User: The target is a DUF3303 domain-containing protein from Alphaproteobacteria.

Target sequence: MLYHLKYVLYDDKKLAAQEYYKNMTQEERDGEFPEGVTKIARVHNSASGYGYVIVDAESHEKLHGFMMSWAPMCTFPQVEAMIDDEGLLKVI

Starting nanobody, numbered sequentially along the chain: EVQLVESGGGLVQAGESLRLSCAASGSLLGYIEVGWYRQPPGKQREGVAAINMFGKTKYAESVKGRFAISKANAKNTVYLQMNSLRPEDTAVYYCKVETLENEYWGQGTQVTVSS

Computed backbone of the complex, before any changes:
Amino acid sequence: MLYHLKYVLYDDKKLAAQEYYKNMTQEERDGEFPEGVTKIARVHNSASGYGYVIVDAESHEKLHGFMMSWAPMCTFPQVEAMIDDEGLLKVI
Amino acid sequence: EVQLVESGGGLVQAGESLRLSCAASGSLLGYIEVGWYRQPPGKQREGVAAINMFGKTKYAESVKGRFAISKANAKNTVYLQMNSLRPEDTAVYYCKVETLENEYWGQGTQVTVSS
Repeated sequence: MLYHLKYVLYDDKKLAAQEYYKNMTQEERDGEFPEGVTKIARVHNSASGYGYVIVDAESHEKLHGFMMSWAPMCTFPQVEAMIDDEGLLKVI
Repeated sequence: EVQLVESGGGLVQAGESLRLSCAASGSLLGYIEVGWYRQPPGKQREGVAAINMFGKTKYAESVKGRFAISKANAKNTVYLQMNSLRPEDTAVYYCKVETLENEYWGQGTQVTVSS
């Protein structure tokens, strides 16, 4: 199931969150997306401290587990269910 | 302010197991990392095991395969399972939690492993 997410870093923690991400080891980066959640794309507005991620998640529970793992750094004010071109053709 | 209370330390024989617990006064979801450190007699405090906000674990080389860190978010508790204990594991064990900007420590619990 495809989801389009907006993340927003906490206003008072943007630079601290960005520094933490910069210093993550490759092993830590490999753990960013848990089992059942696959990153399709992620883009950042670094100056404003927000961005967008498209994920493929097996379930709502796994999607929420992913979002909650980021609770130290950000909120997700937009969580939208999406379909790709193949999915679109099935419902129109 | 965060309060951390370690428990489960004690005196054991070499080869035995212990499980340490660290109860946090608040939610573990606010921490980028939670972990265990130890201070052997007459030595500097050293890292033992940690688990980050994504659930990724890391271990000191000296404890890999013998120790396992875990957490129970529902109980606000971090655990250290210590198997196949050796006399060189004798230390005061400290729980530590980190936010993006601060770190907090427990009071420590003594682990003594006799040969």

Reply: All the structures here, and every gain, loss or tie in binding, are computational predictions rather than measurements.

User: In the first trial, would the nanobody changes Tyr31→Met/Leu100→Phe be a predicted step backward?

Reply: Yes, predicted binding worsens. Leu100 in CDR3 rests against the target's Lys13, Ala16, Ala17, Tyr20 and Met73, while the bulkier Phe gives up Lys13 and reaches Pro72. Position 31 in CDR1 only grazes the target's Pro72 either way. The ring may fit less well, but either change could be responsible.

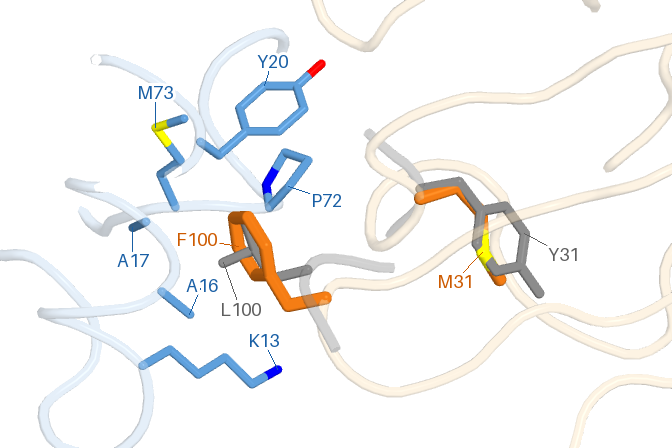
Tyr31→Met/Leu100→Phe near the target's Lys13, Tyr20 and Pro72, with old side chains gray, new ones orange and target residues blue. Only one of the repeated predictions is pictured each time, with dashes for its possible hydrogen bonds; the text follows the consensus of the predictions, so the two can differ.

User: Does Met53→Arg/Lys56→His show enhanced predicted affinity over the incumbent, still the starting design?

Reply: No, greatly diminished. In CDR2, Met53 lies against the target's Trp70, Pro72 and Met73, and Lys56 against its Glu27. The variant cannot be placed reliably, so its contacts are unknown. Putting a charge into that greasy patch is plausibly costly.

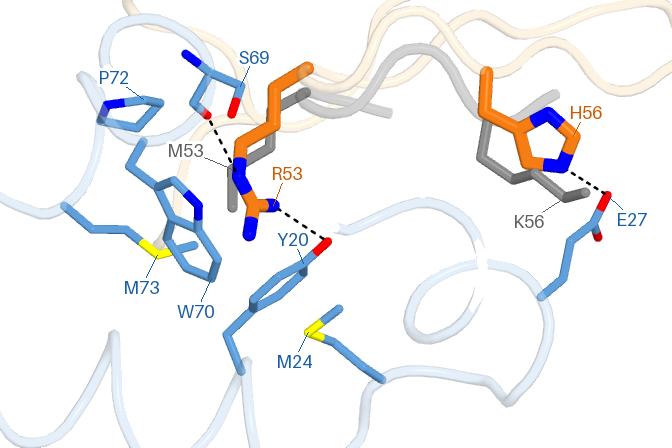
Met53→Arg/Lys56→His with the target's Glu27, Trp70, Pro72 and Met73.

User: Is Leu29→Ser/Gly30→Arg predicted to bind less well than the incumbent?

Reply: No, about as well. Before and after, CDR1 position 29 only skims the target's Met68, Ala71 and Pro72, and position 30 skims Pro72. There seems to be little contact to lose, and the incumbent stays.

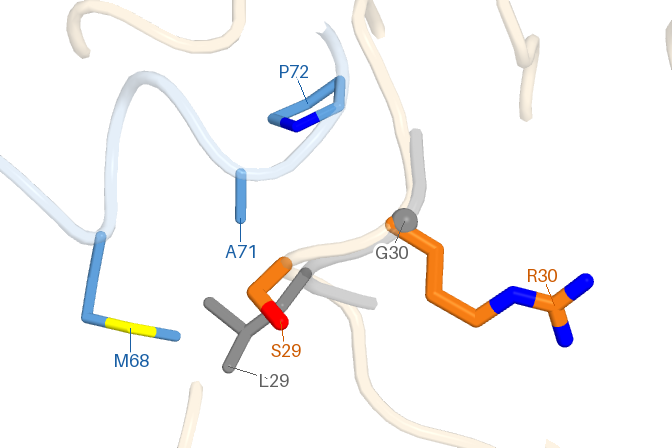
Leu29→Ser/Gly30→Arg beside the target's Met68, Ala71 and Pro72.

User: How do the predictions rank Asn52→Arg/Phe54→Tyr against the incumbent?

Reply: Far below it. In CDR2, Asn52 brushes the target's Tyr20 and Glu28, while Phe54 nestles among its Met24, Gly31, Glu32 and Trp70. No dependable binding arrangement emerges for the variant. The long Arg or the added hydroxyl might crowd this region.

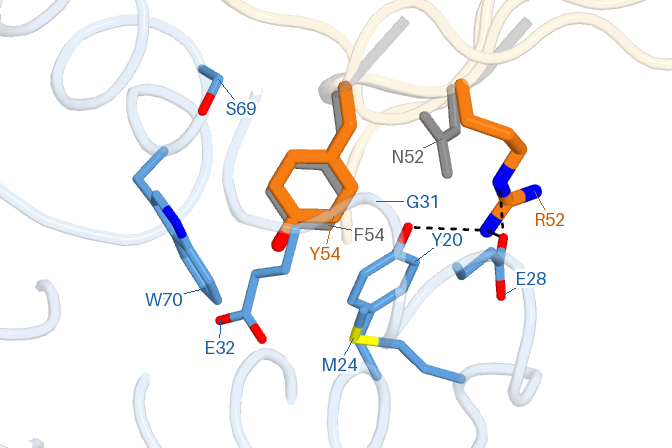
Asn52→Arg/Phe54→Tyr amid the target's Tyr20, Met24, Glu28 and Trp70.

User: Imagine a version differing from the incumbent only by Met53→Arg/Leu100→Val. How would its computed affinity compare?

Reply: It would be much lower, and its position on the target is uncertain. Met53 and Leu100 both supply nonpolar contact, and both touch the target's Met73. One becomes charged and the other shorter. Arg53 has now appeared in two large losses, though never alone.

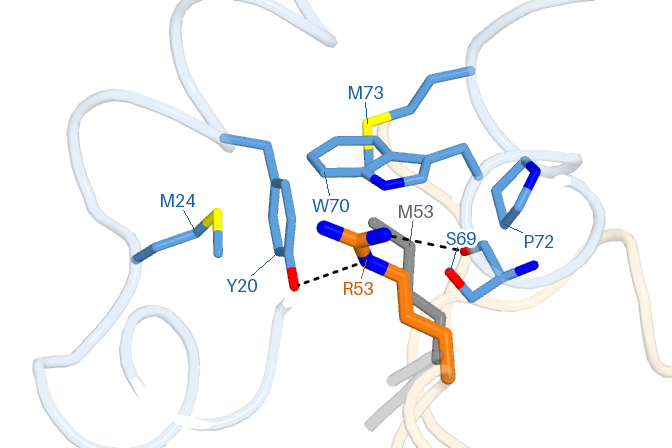
Met53→Arg near the target's Trp70, Pro72 and Met73.

User: Hypothetically, would Leu29→Arg/Asn52→Phe make predicted binding worse or better?

Reply: Far worse. Leu29 has only glancing contact around the target's Met68, as does Asn52 with its Tyr20 and Glu28, and the variant's placement is unresolved. Both large replacements for Asn52 accompany large losses, which hints at limited room there.

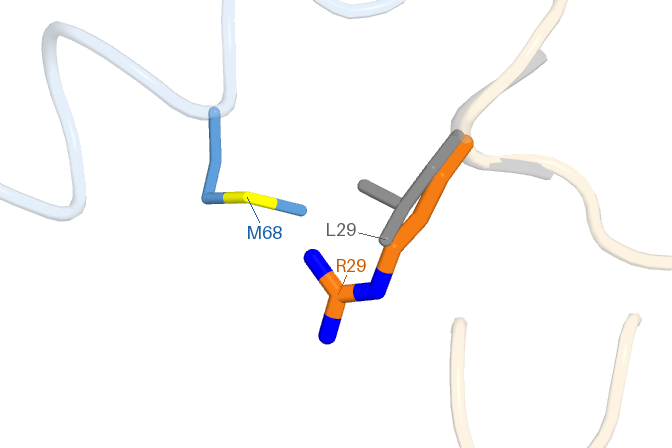
Leu29→Arg beside the target's Met68.

User: Would Leu29→Tyr alone be a step backward in the predictions?

Reply: No, a step forward. Where Leu only skirts the target's Met68, Ala71 and Pro72, Tyr settles against the helical Met68. Aromatic rings pair well with methionine's sulfur-containing side chain, which probably explains the gain. Tyr29 joins the incumbent.

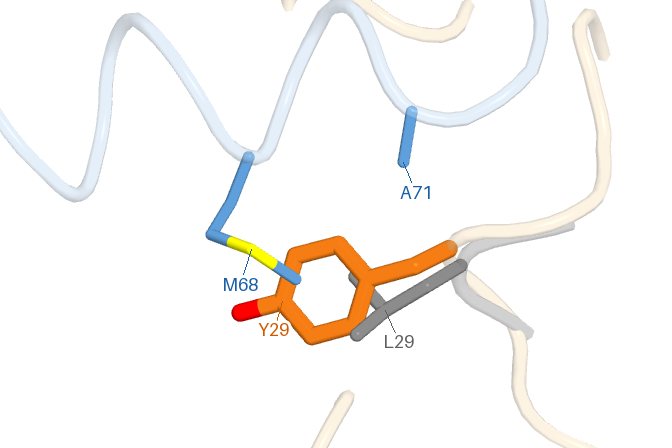
Leu29→Tyr next to the target's Met68 and Ala71.

User: Does Tyr29→Arg/Gly30→Ser show enhanced modelled affinity over this new incumbent?

Reply: No, diminished. The binder's Arg29 still lies against the target's Met68, and Ser30 grazes Pro72 as Gly does. The contacts alone don't explain the drop, though a flexible, charged chain may suit Met68 less than a ring.

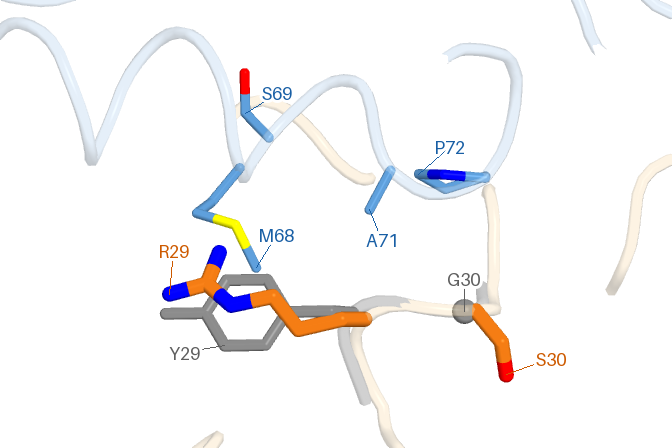
Tyr29→Arg/Gly30→Ser alongside the target's Met68, Ala71 and Pro72.

User: Is Tyr31→Glu/Phe54→Val expected to bind less well than the incumbent?

Reply: Yes, much less well, and no trustworthy complex is modelled. Tyr31 makes only slight contact with the target's Pro72, whereas Phe54 spans its Met24, Gly31, Glu32 and Trp70. Val probably cannot fill that space, but the new charge at 31 may also hurt.

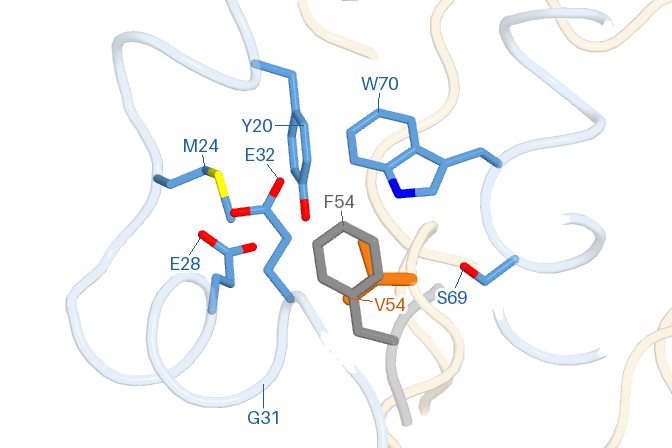
Phe54→Val among the target's Met24, Gly31, Glu32 and Trp70.

User: Where does Lys56→His alone rank against the incumbent in computed binding?

Reply: About level with it. His keeps the contact with the target's Glu27 and adds Glu28, so a full positive charge seems unnecessary. This points to Arg53 as the likelier cause of the earlier Met53→Arg/Lys56→His loss. The incumbent keeps Lys56.

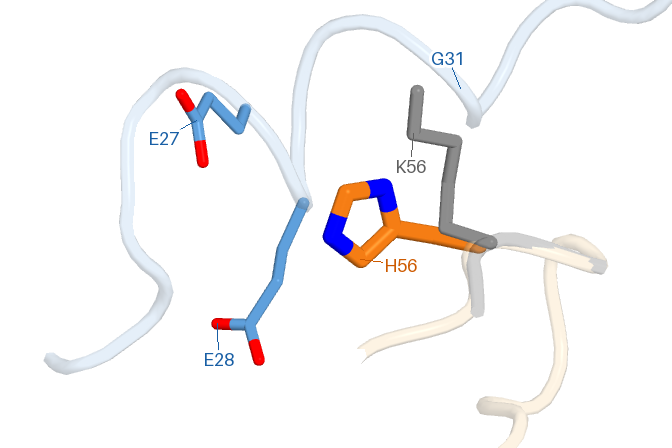
Lys56→His by the target's Glu27 and Glu28.

User: Imagine the incumbent with only Leu100→Ile. How would its predicted affinity compare?

Reply: It would be lower. Ile retains the target's Lys13, Ala16, Ala17 and Tyr20 but loses Met73, and the binder's Lys58 loses its salt bridge to the target's Glu28. Ile is as large as Leu but branches nearer the backbone, so shape appears to matter, perhaps by shifting how the nanobody sits.

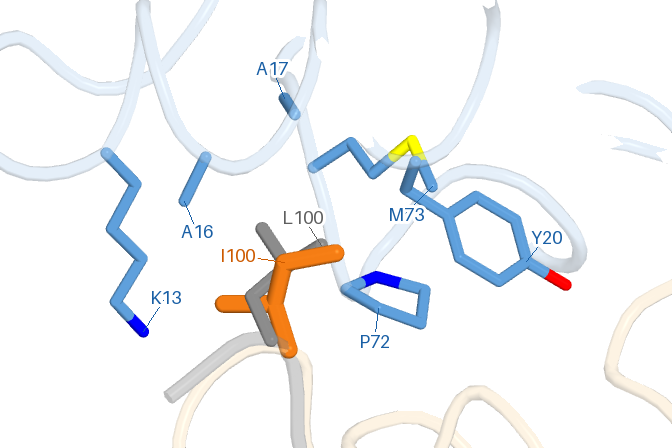
Leu100→Ile against the target's Lys13, Ala16, Ala17, Tyr20 and Met73.

User: Would Tyr31→His/Phe54→Leu make the design worse or better at binding, as modelled?

Reply: Much worse, with no reliable placement to inspect. Leu is nonpolar but lacks the flat ring that Phe54 sets against the target's Met24 and Trp70. Every replacement of Phe54 so far accompanies a large loss, always with a second change, here at the lightly contacting Tyr31.

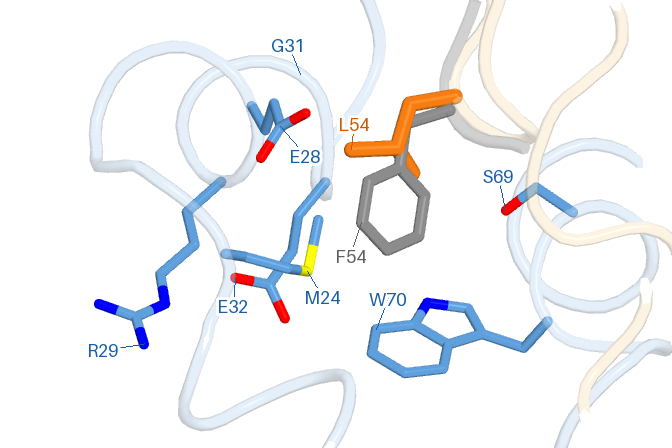
Phe54→Leu, with the variant laid onto the earlier design's pose, near the target's Met24, Glu32 and Trp70.

User: Would Ile32→Leu/Glu101→Asp be a predicted step backward?

Reply: No, a step forward. In CDR1, Leu32 keeps Ile's contacts with the target's Tyr20 and Pro72 and adds Met73. In CDR3, Glu101 only brushes the target's Asp12 and Lys13, while the shorter Asp forms a salt bridge with Lys13. Either gain could outweigh Leu100 losing touch with Tyr20. Both changes enter the incumbent.

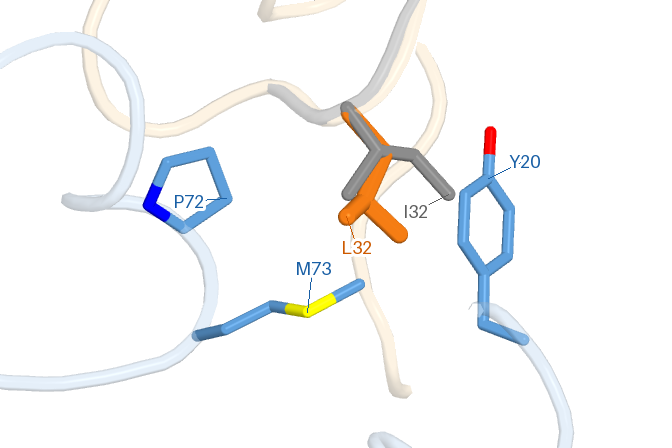
Ile32→Leu with the target's Tyr20, Pro72 and Met73.

User: Does Gly30→Arg/Thr99→Asp show enhanced computed affinity over that incumbent?

Reply: Yes, enhanced, although the contacts don't say why. Position 30 still just grazes the target's Pro72, and position 99 in CDR3 has no lasting target contact as Thr or Asp. An effect on loop shape is conceivable. Both changes are carried forward.

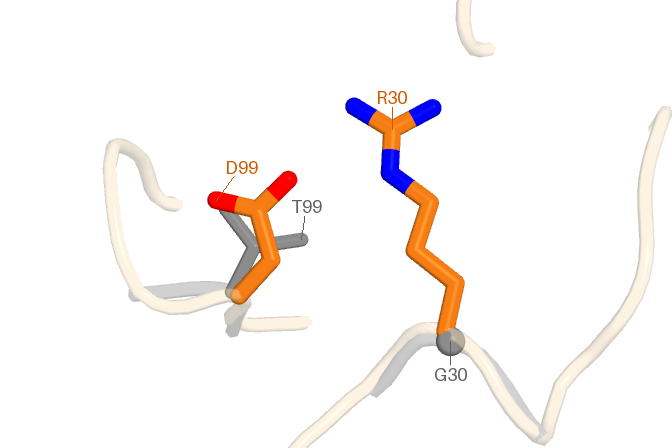
Gly30→Arg/Thr99→Asp, with no target residue close enough to be drawn.

User: Is Arg30→Gly/Tyr31→Lys predicted to bind less well than the incumbent?

Reply: Yes, far less well. Both positions still skim the target's Pro72, with Gly30 also brushing Ala71, while the binder's Phe54 loses contact with the target's Arg29. These small differences hardly explain so large a drop. Tyr31 might support the loop, but Arg30 is removed too.

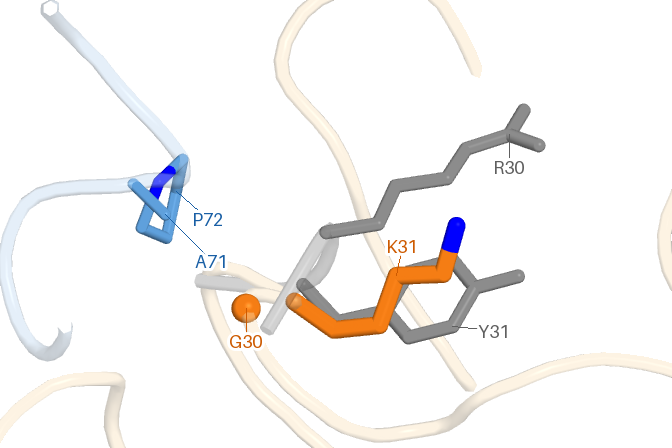
Arg30→Gly/Tyr31→Lys near the target's Ala71 and Pro72.

User: How should Leu32→Ile/Leu100→Gln be ranked against the incumbent in predicted binding?

Reply: Far below it. Ile32 gives up the target's Met73. Gln100 keeps Lys13 and Ala17, trades Ala16 for Met73, and hydrogen-bonds to the backbone of Ala17 and Pro72. Elsewhere, Asn52 loses its hydrogen bond to the backbone of the target's Glu28, and Phe54 parts from the target's Arg29. The new polar bonds apparently do not repay those losses.

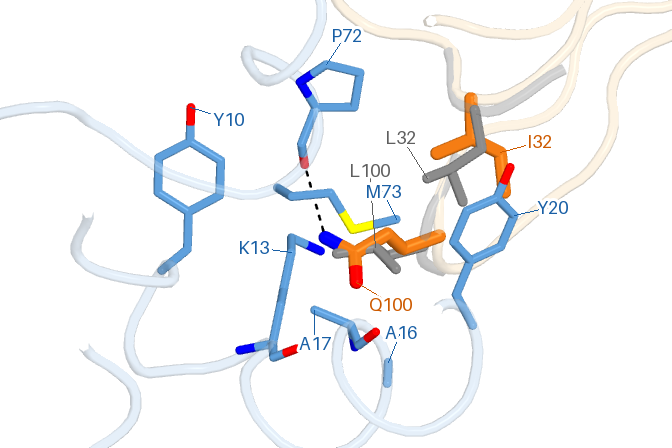
Leu32→Ile/Leu100→Gln among the target's Lys13, Ala16, Ala17, Pro72 and Met73.

User: Which design is best overall?

Reply: The one carrying Leu29→Tyr/Gly30→Arg/Ile32→Leu/Thr99→Asp/Glu101→Asp. It is predicted to bind far better than the start, with a confidently modelled interface.

Final sequence: EVQLVESGGGLVQAGESLRLSCAASGSLYRYLEVGWYRQPPGKQREGVAAINMFGKTKYAESVKGRFAISKANAKNTVYLQMNSLRPEDTAVYYCKVEDLDNEYWGQGTQVTVSS

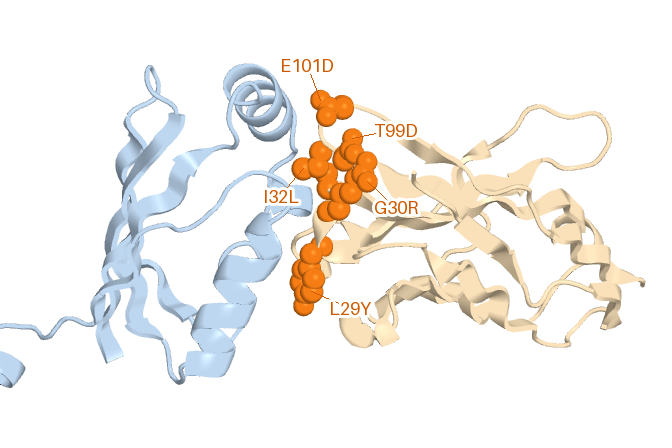
The whole final complex, with the target pale blue, the binder pale orange and side chains that differ from the start as orange spheres.

User: What does this target want from a binder?

Reply: The predictions favor a closely fitted nonpolar center. The binder's Leu32 and Met53 cover the target's Tyr20, Trp70, Pro72 and Met73, and Phe54 sits between its Met24 and Trp70. Leu100 meets the target's Lys13 and helical Ala16 and Ala17, and an aromatic Tyr29 meets its Met68. Tyr29 is the only gain traced to a single change.

Around that center, they favor complementary polar groups: Asp101 for the target's Lys13, Lys58 for its Glu28, and a small Asn52 for the Glu28 backbone. Position 56 accepts Lys or His beside the target's Glu27. Arg30 and Asp99 help as a pair, for unclear reasons. The binder's Glu33 remains near the like-charged Glu28 of the target, and no trial changes it.

The predictions disfavor Ile at 100. On the weaker evidence of paired changes, they also argue against Phe, Val or Gln there, Arg at 29 or 53, bulk at 52, and replacing Tyr31 or Phe54.